# Side-chain changes in a minibinder against a DUF2190 domain-containing protein

Target, a DUF2190 domain-containing protein: MQKKPILTLSVAAAEALTKNRFVSHDGSQTGAGEKAFGVAPYDVAAGEAAPLDVIGTTLLELGGTVTVGMGLKADASGRAVDHGGAGSLNARALQAGAIGDVVEAILIP

Starting binder: SKEIIPSLLVRVYGLINYIVLLRKEDGNYYLIPQMKGEEPRVIKITEQQMREALRQLEEKEKEQEEEENQ

Predicted complex (target, then binder):
């Protein structure tokens, strides 16, 4: 599985961050329907510097069924789910998958 | 600060059309992605994040210039 991040920017992790999930501007794991700043490429402990994929494509863990081209928002755990026209649009899927899969998506910061 | 246009990102996928602008105004730093079909966003970033962004984009520009000159 490949990704093409263009800009990776560091934040201080406000809490433990999980690999391939959305991270908010303040360094927290993005909550349901909230706007993400980027995506953590690996698990990061609270208080440590986290590099986030911000511009380009990244890998996202799915919290539900996703089709190619689908707009994505965060679920309560920061996983990517169908935007469904409500909440913050954080990414667009480049691959399809089911809950627990990791897919490439283009970031919409 | 310097305005940067990431044309490399556009060519890699052919379908991804967006420009990333970096602005400095009154001691504040901003990242402004302009994606086709999406509303522009102005994202305040830290000075450290600005330095990280400028370094990464300059490195990508140098790599592209070297490939084109060969």
């Amino acid at each position: 599985m490949q990704k093409k991040p263009i800009l990776t920017l560091s934040v201080a992790a406000a809490e433990a961050l999980t690999k391939n999930r959305f991270v908010s501007h303040d360094g927290s794991q993005t909550g349901a329907g909230e706007k993400a700043f980027g995506v953590a490429p690996y698990d990061v402990a609270a208080g440590e510097a986290a590099p986030l994929d911000v511009i380009g494509t990244t890998l996202l863990e799915l919290g539900g069924t996703v089709t190619v081209g689908m707009g994505l928002k965060a679920d309560a755990s920061g996983r990517a789910v169908d935007h469904g026209g409500a909440g913050s649009l954080n990414a667009r899927a480049l691959q399809a998958g089911a809950i627990g899969d990791v897919v490439e998506a283009i970031l919409i910061p | 600060s310097k305005e940067i246009i990431p044309s490399l990102l556009v060519r890699v996928y052919g379908l991804i059309n967006y420009i990333v602008l970096l602005r400095k105004e009154d001691g504040n730093y901003y990242l402004i992605p302009q994606m086709k079909g999406e509303e522009p966003r102005v994202i305040k970033i830290t000075e450290q994040q600005m330095r990280e962004a400028l370094r990464q984009l300059e490195e990508k520009e140098k790599e592209q210039e070297e490939e084109e000159n060969q």

All structures were modeled, and every binding effect was a prediction drawn from them rather than a measurement.

## 1. Leu9→Tyr + Glu38→Ala

The binder changes Leu9→Tyr + Glu38→Ala were best regarded as neutral for predicted binding. Neither position 9 in the first strand nor position 38 in a loop touched the target consistently, before or after. The starting binder remained the parent sequence, the best design so far.

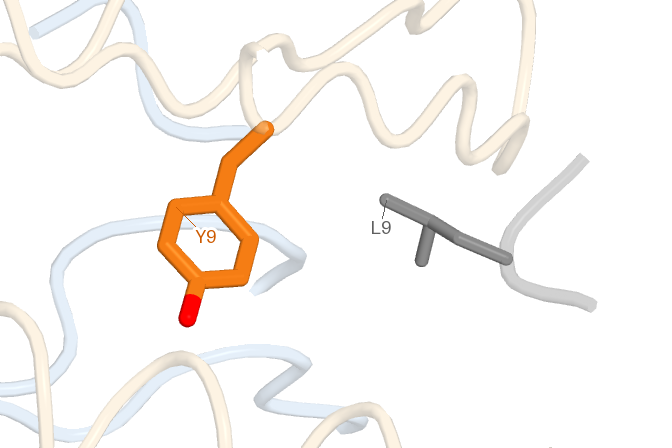
Leu9→Tyr, with the old binder overlaid on the new pose and no target residue near enough to draw (close-ups show old side chains gray, new ones orange and target residues blue). The close-ups each come from a single predicted structure, whose polar contacts are dashed; the text follows the consensus of the predictions, so the two can differ.

## 2. Ile16→Tyr + Ile45→Val

Given Ile16→Tyr + Ile45→Val, the model expected improved binding, and this variant became the parent sequence. In the second strand, Tyr16 kept the contact with target Ile106 and also reached target Leu94, while loop residue Val45 largely withdrew from target Phe37. Broader hydrophobic coverage by the ring was a plausible cause, although the changes were not separated.

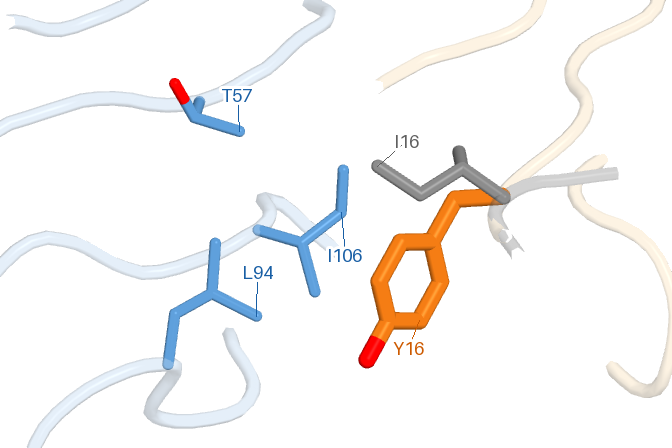
Ile16→Tyr beside target Thr57, Leu94 and Ile106.

## 3. Glu38→Trp + Leu57→Phe

Swapping in Glu38→Trp + Leu57→Phe left a weaker predicted binder. Trp38 touched target Pro109 as well as Ile108, and helix position 57 still rested on target Leu7. However, binder Tyr16 lost target Leu94, and binder Tyr18 lost its hydrogen bond to the target Gly56 backbone, suggesting that the added bulk shifted the sheet.

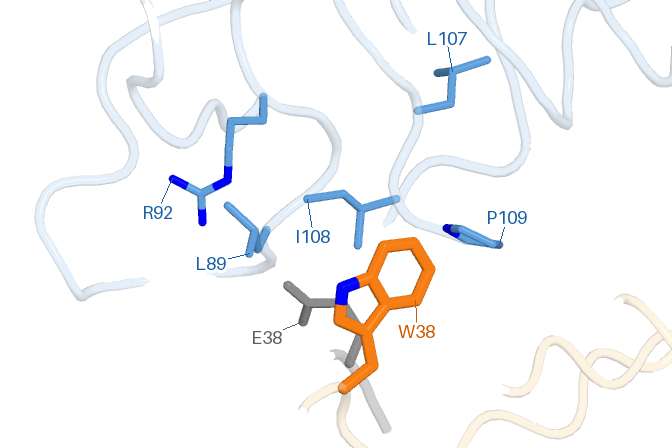
Glu38→Trp near target Leu107, Ile108 and Pro109.

## 4. Val10→Met

For the binder carrying Val10→Met, computed association was disfavored relative to the parent sequence. Both side chains met target Ile6 from the first strand, and the variant gained some packing elsewhere, so the contacts did not explain the decline.

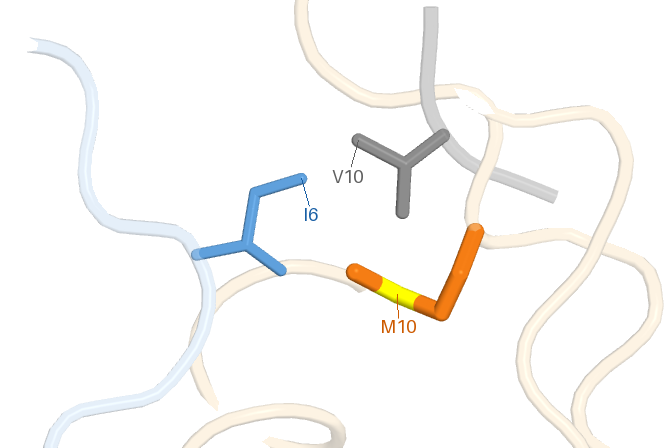
Val10→Met beside target Ile6, with the old binder overlaid on the new pose.

## 5. Tyr18→Lys + Leu31→Gly

Tyr18→Lys + Leu31→Gly amounted to a large downgrade in predicted binding, and the variant could not be placed reliably. Second-strand Tyr18 had lain against target Ile55, Gly56, Ile106 and Pro109 and hydrogen-bonded to the target backbone at Gly56 and Leu107. Lysine probably suited this nonpolar patch poorly. Leu31 had only grazed the target, but glycine may have destabilized the third strand.

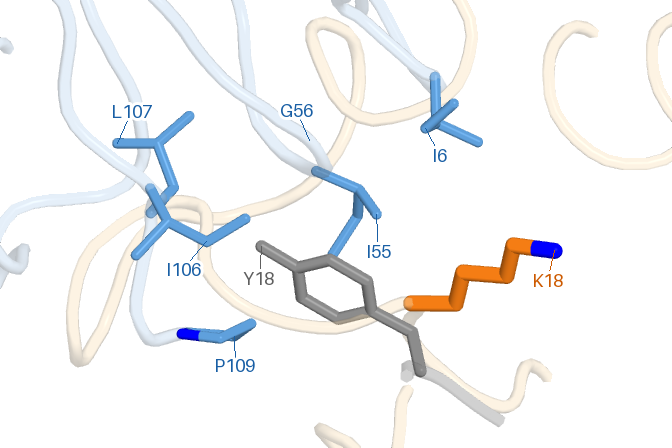
Tyr18→Lys overlaid on the earlier pose, among target Ile55, Gly56, Ile106, Leu107 and Pro109.

## 6. Tyr16→Leu

With Tyr16→Leu, the model expected diminished binding. Leucine retained target Ile106 but did not reach target Leu94, and binder Tyr13 and Tyr18 each lost some packing. This single change suggested that position 16 benefited from the reach of a ring as well as from hydrophobicity.

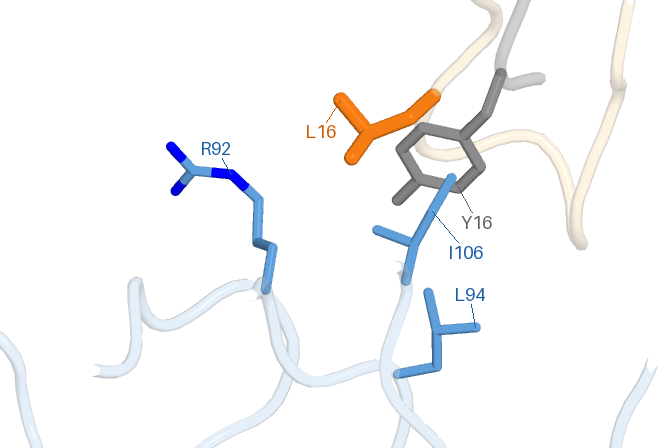
Tyr16→Leu near target Arg92, Leu94 and Ile106.

## 7. Gln56→Phe

Introducing Gln56→Phe produced a much weaker predicted binder. In the helix, Gln56 had touched target Leu7 and hydrogen-bonded to the target Thr8 backbone. Phenylalanine contacted both residues but could not form that bond, and binder Leu57 and Lys60 lost target Leu7 and Ile6, respectively. The amide probably helped seat the helix along this target strand.

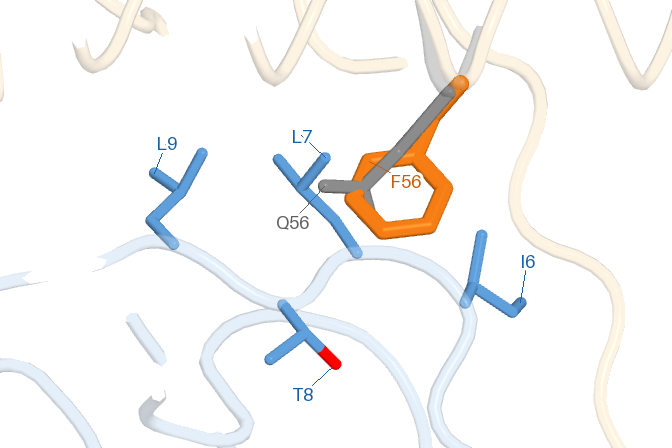
Gln56→Phe alongside target Ile6, Leu7, Thr8 and Leu9.

## 8. Val10→Trp

With Val10→Trp, modeled association was less favorable than for the parent sequence. Tryptophan did not maintain valine's contact with target Ile6, and binder Tyr16 parted from target Leu94. Together with the methionine result, this suggested a preference for a compact, β-branched residue at this strand position.

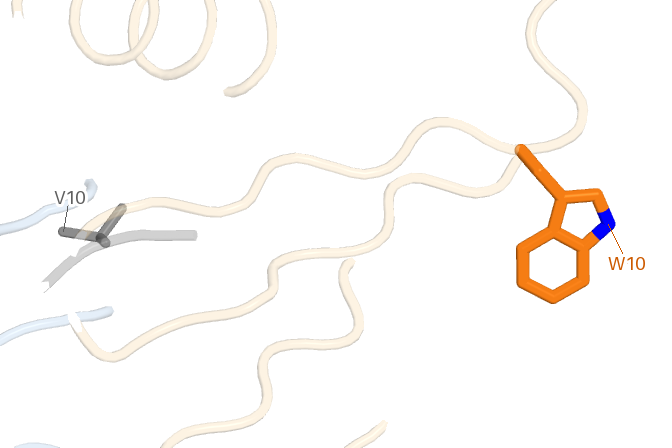
Val10→Trp, with the old binder overlaid on the new pose and no target residue near enough to draw.

## 9. Tyr13→Arg + Gln56→Tyr

Tyr13→Arg + Gln56→Tyr represented a large downgrade in computed binding. Loop residue Tyr13 had contacted target Lys4, Thr57, Leu94 and Glu104, hydrogen-bonding to the last; arginine made only a salt bridge to that glutamate. Tyr56 bonded to the target backbone at Ile6 instead of Thr8. The new polar contacts apparently did not replace the old interactions, though neither change could be blamed alone.

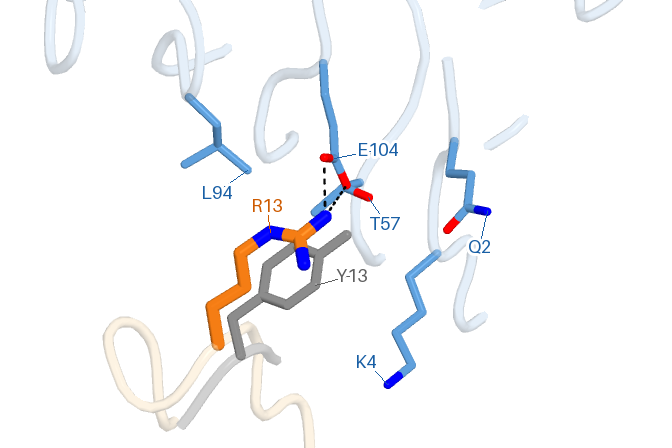
Tyr13→Arg among target Lys4, Thr57, Leu94 and Glu104.

## 10. Leu31→Lys + Gln49→Lys

Given Leu31→Lys + Gln49→Lys, the model expected greatly diminished binding and found no dependable arrangement of the complex. Leu31 had sat just at the edge of target Leu7, Leu9 and Val54, while helix residue Gln49 had hydrogen-bonded to the target Ser10 backbone. Charge in a nonpolar environment, loss of that bond, or both could have been responsible.

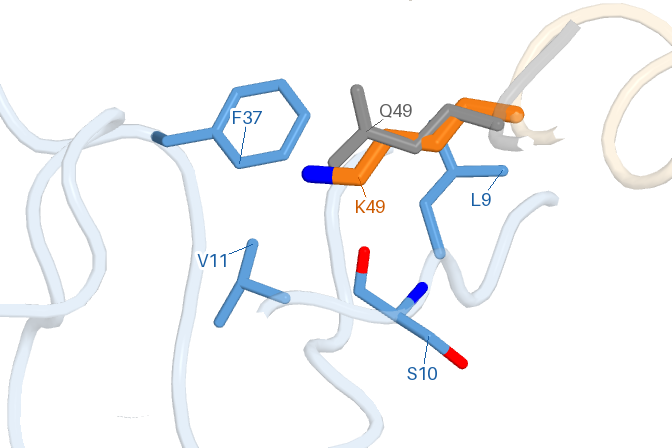
Gln49→Lys overlaid on the earlier pose, near target Leu9, Ser10, Val11 and Phe37.

## 11. Tyr13→Thr + Lys44→Trp

Swapping in Tyr13→Thr + Lys44→Trp weakened predicted binding. The short threonine kept none of tyrosine's target contacts. In the fourth strand, Trp44 only brushed target His25, to which Lys44 had made a backbone hydrogen bond. Either loss could have contributed.

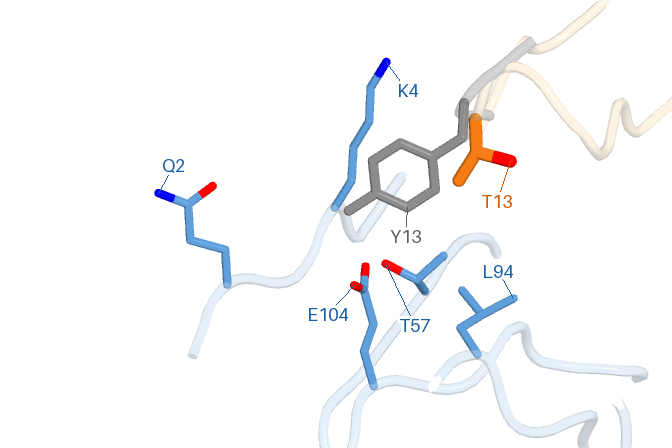
Tyr13→Thr near target Lys4, Thr57, Leu94 and Glu104.

## 12. Val45→Tyr + Glu52→Ala

For the binder carrying Val45→Tyr + Glu52→Ala, predicted association was strongly disfavored relative to the parent sequence, and its placement was uncertain. Alanine could not reproduce the hydrogen bonds from helix residue Glu52 to the backbone and side chain of target Ser10. Tyrosine may also have crowded target Phe37, which valine had lightly touched.

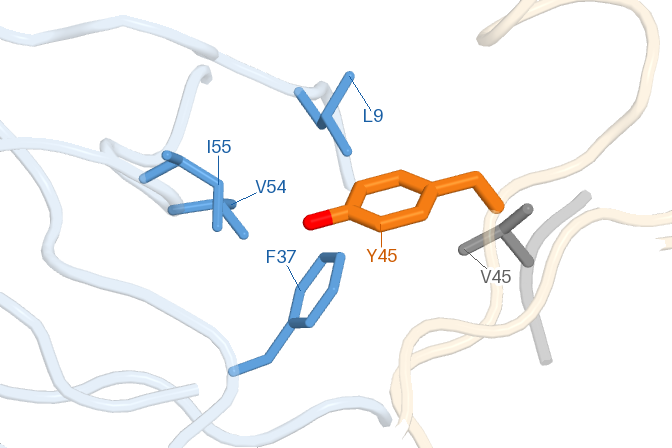
Val45→Tyr overlaid on the earlier pose, near target Leu9, Phe37, Val54 and Ile55.

## 13. Pro33→Met

Pro33→Met counted as an upgrade to predicted binding and entered the parent sequence. From the third strand, methionine preserved proline's contacts with target Ile55 and Pro109 and extended to target Val54. Binder Arg41 also gained a hydrogen bond to the target Ala36 backbone. The flexible nonpolar chain probably filled the patch better, and removing proline may have regularized the strand.

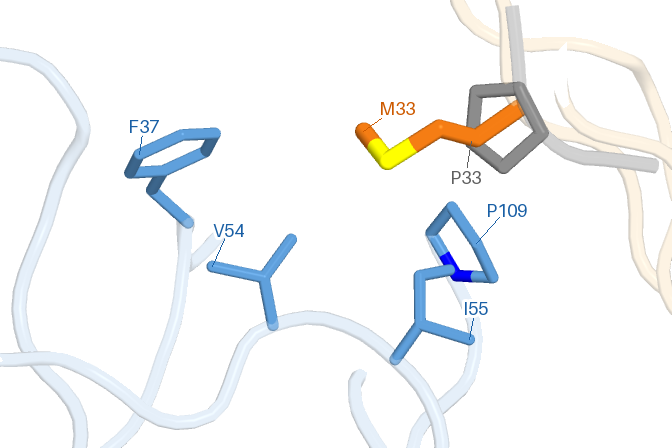
Pro33→Met among target Phe37, Val54, Ile55 and Pro109.

## 14. Ile43→Val

Given Ile43→Val, the model expected essentially unaltered binding, and the change was not kept. Both residues lay against target His25 and Phe37 from the fourth strand, so isoleucine's extra carbon appeared dispensable.

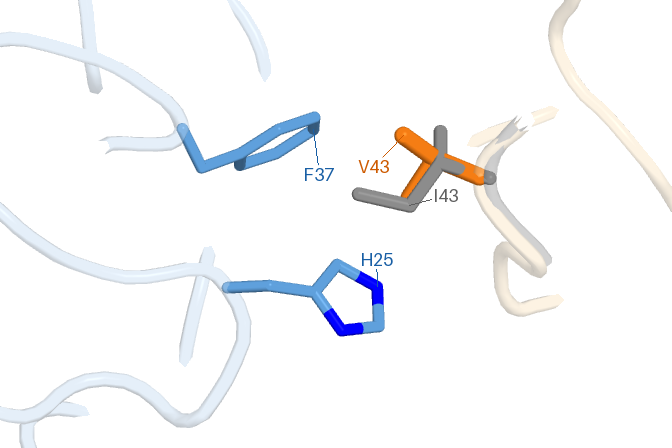
Ile43→Val beside target His25 and Phe37.

## 15. Leu9→Arg + Val20→Ile

Introducing Leu9→Arg + Val20→Ile gave a stronger predicted binder, which became the parent sequence. In the second strand, Ile20 reached target Ile55, which valine had no longer contacted consistently. Position 9 stayed out of the interface. The added packing was the simpler explanation, but an indirect contribution from arginine was not excluded.

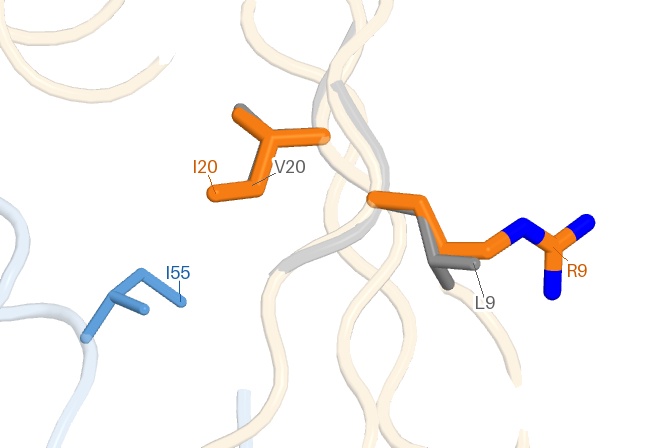
Leu9→Arg + Val20→Ile, shown with target Ile55.

## 16. Tyr18→Thr + Ile43→Val

With Tyr18→Thr + Ile43→Val, computed association was far less favorable than for the parent sequence. Threonine merely skimmed target Ile55 and Pro109 and lost the hydrogen bonds to the target backbone at Gly56 and Leu107. Because Val43 kept its contacts and had been neutral alone, removal of Tyr18 was the likely cause.

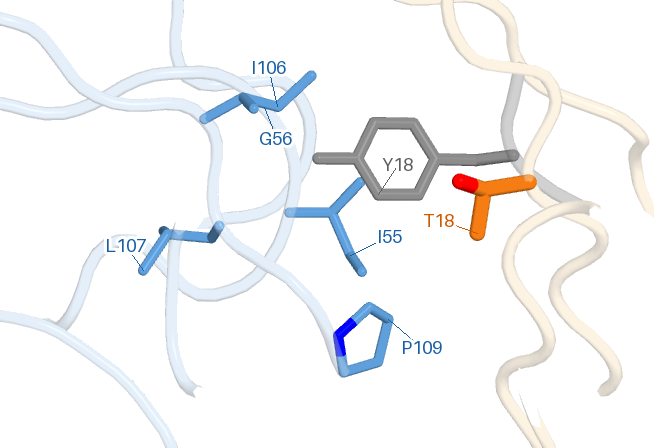
Tyr18→Thr among target Ile55, Gly56, Ile106, Leu107 and Pro109.

## 17. Ile19→Glu

Ile19→Glu was a large downgrade to predicted binding, although neither residue steadily contacted the target. Strand side chains alternate in direction, so position 19, between the target-facing binder residues Tyr18 and Ile20, probably pointed the other way. Glutamate there may have disturbed the binder's own structure, consistent with binder Tyr13 losing target Thr57 and Leu94.

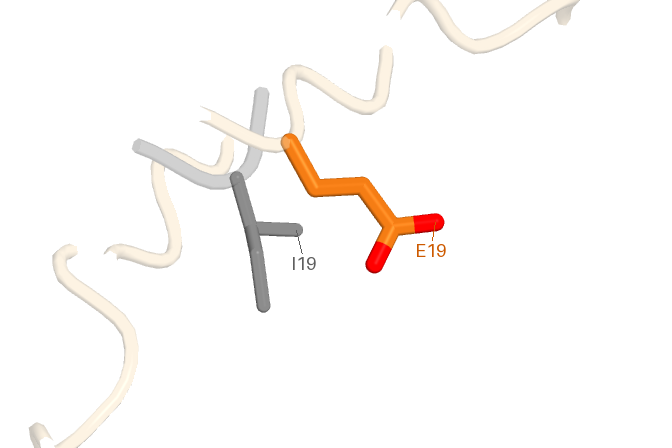
Ile19→Glu, with no target residue near enough to draw.

## Final design and interface preferences

The best design carried Leu9→Arg + Ile16→Tyr + Val20→Ile + Pro33→Met + Ile45→Val. It was predicted to bind far better than the starting binder, and its interface was modeled with confidence.

Final sequence: SKEIIPSLRVRVYGLYNYIILLRKEDGNYYLIMQMKGEEPRVIKVTEQQMREALRQLEEKEKEQEEEENQ

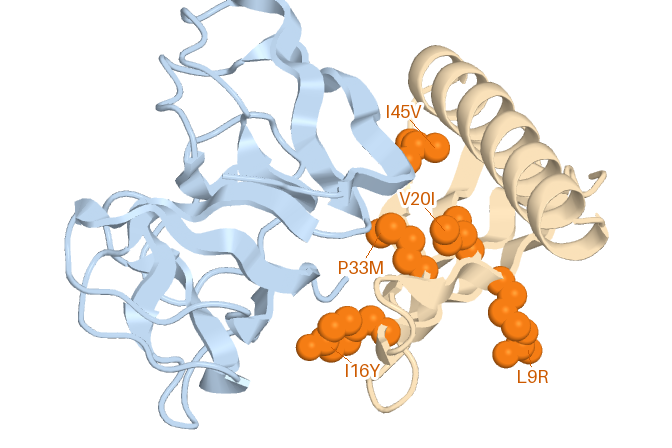
The final complex, with the target pale blue, the binder pale orange and side chains differing from the start as orange spheres.

The predictions favored a binder sheet covering target Val54, Ile55, Leu94, Ile106 and Pro109 with aromatic and nonpolar side chains. Binder Tyr18 and Tyr13 combined packing with hydrogen bonds, Tyr16 and Met33 extended the coverage, and Ile20 probably added to it. Compact, branched residues suited binder position 10 (valine) and position 43 (isoleucine or valine). Along the binder helix, the predictions favored keeping polar side chains that bonded to target Thr8 and Ser10: most clearly Gln56, and probably Gln49 and Glu52, which were altered only alongside other changes.

The predictions disfavored replacing the interface tyrosines, enlarging binder position 10, placing an aromatic ring at 56 or putting glutamate at 19. Paired changes also cautioned against glycine or lysine at binder position 31 and against added bulk at 38, 44, 45 and 57.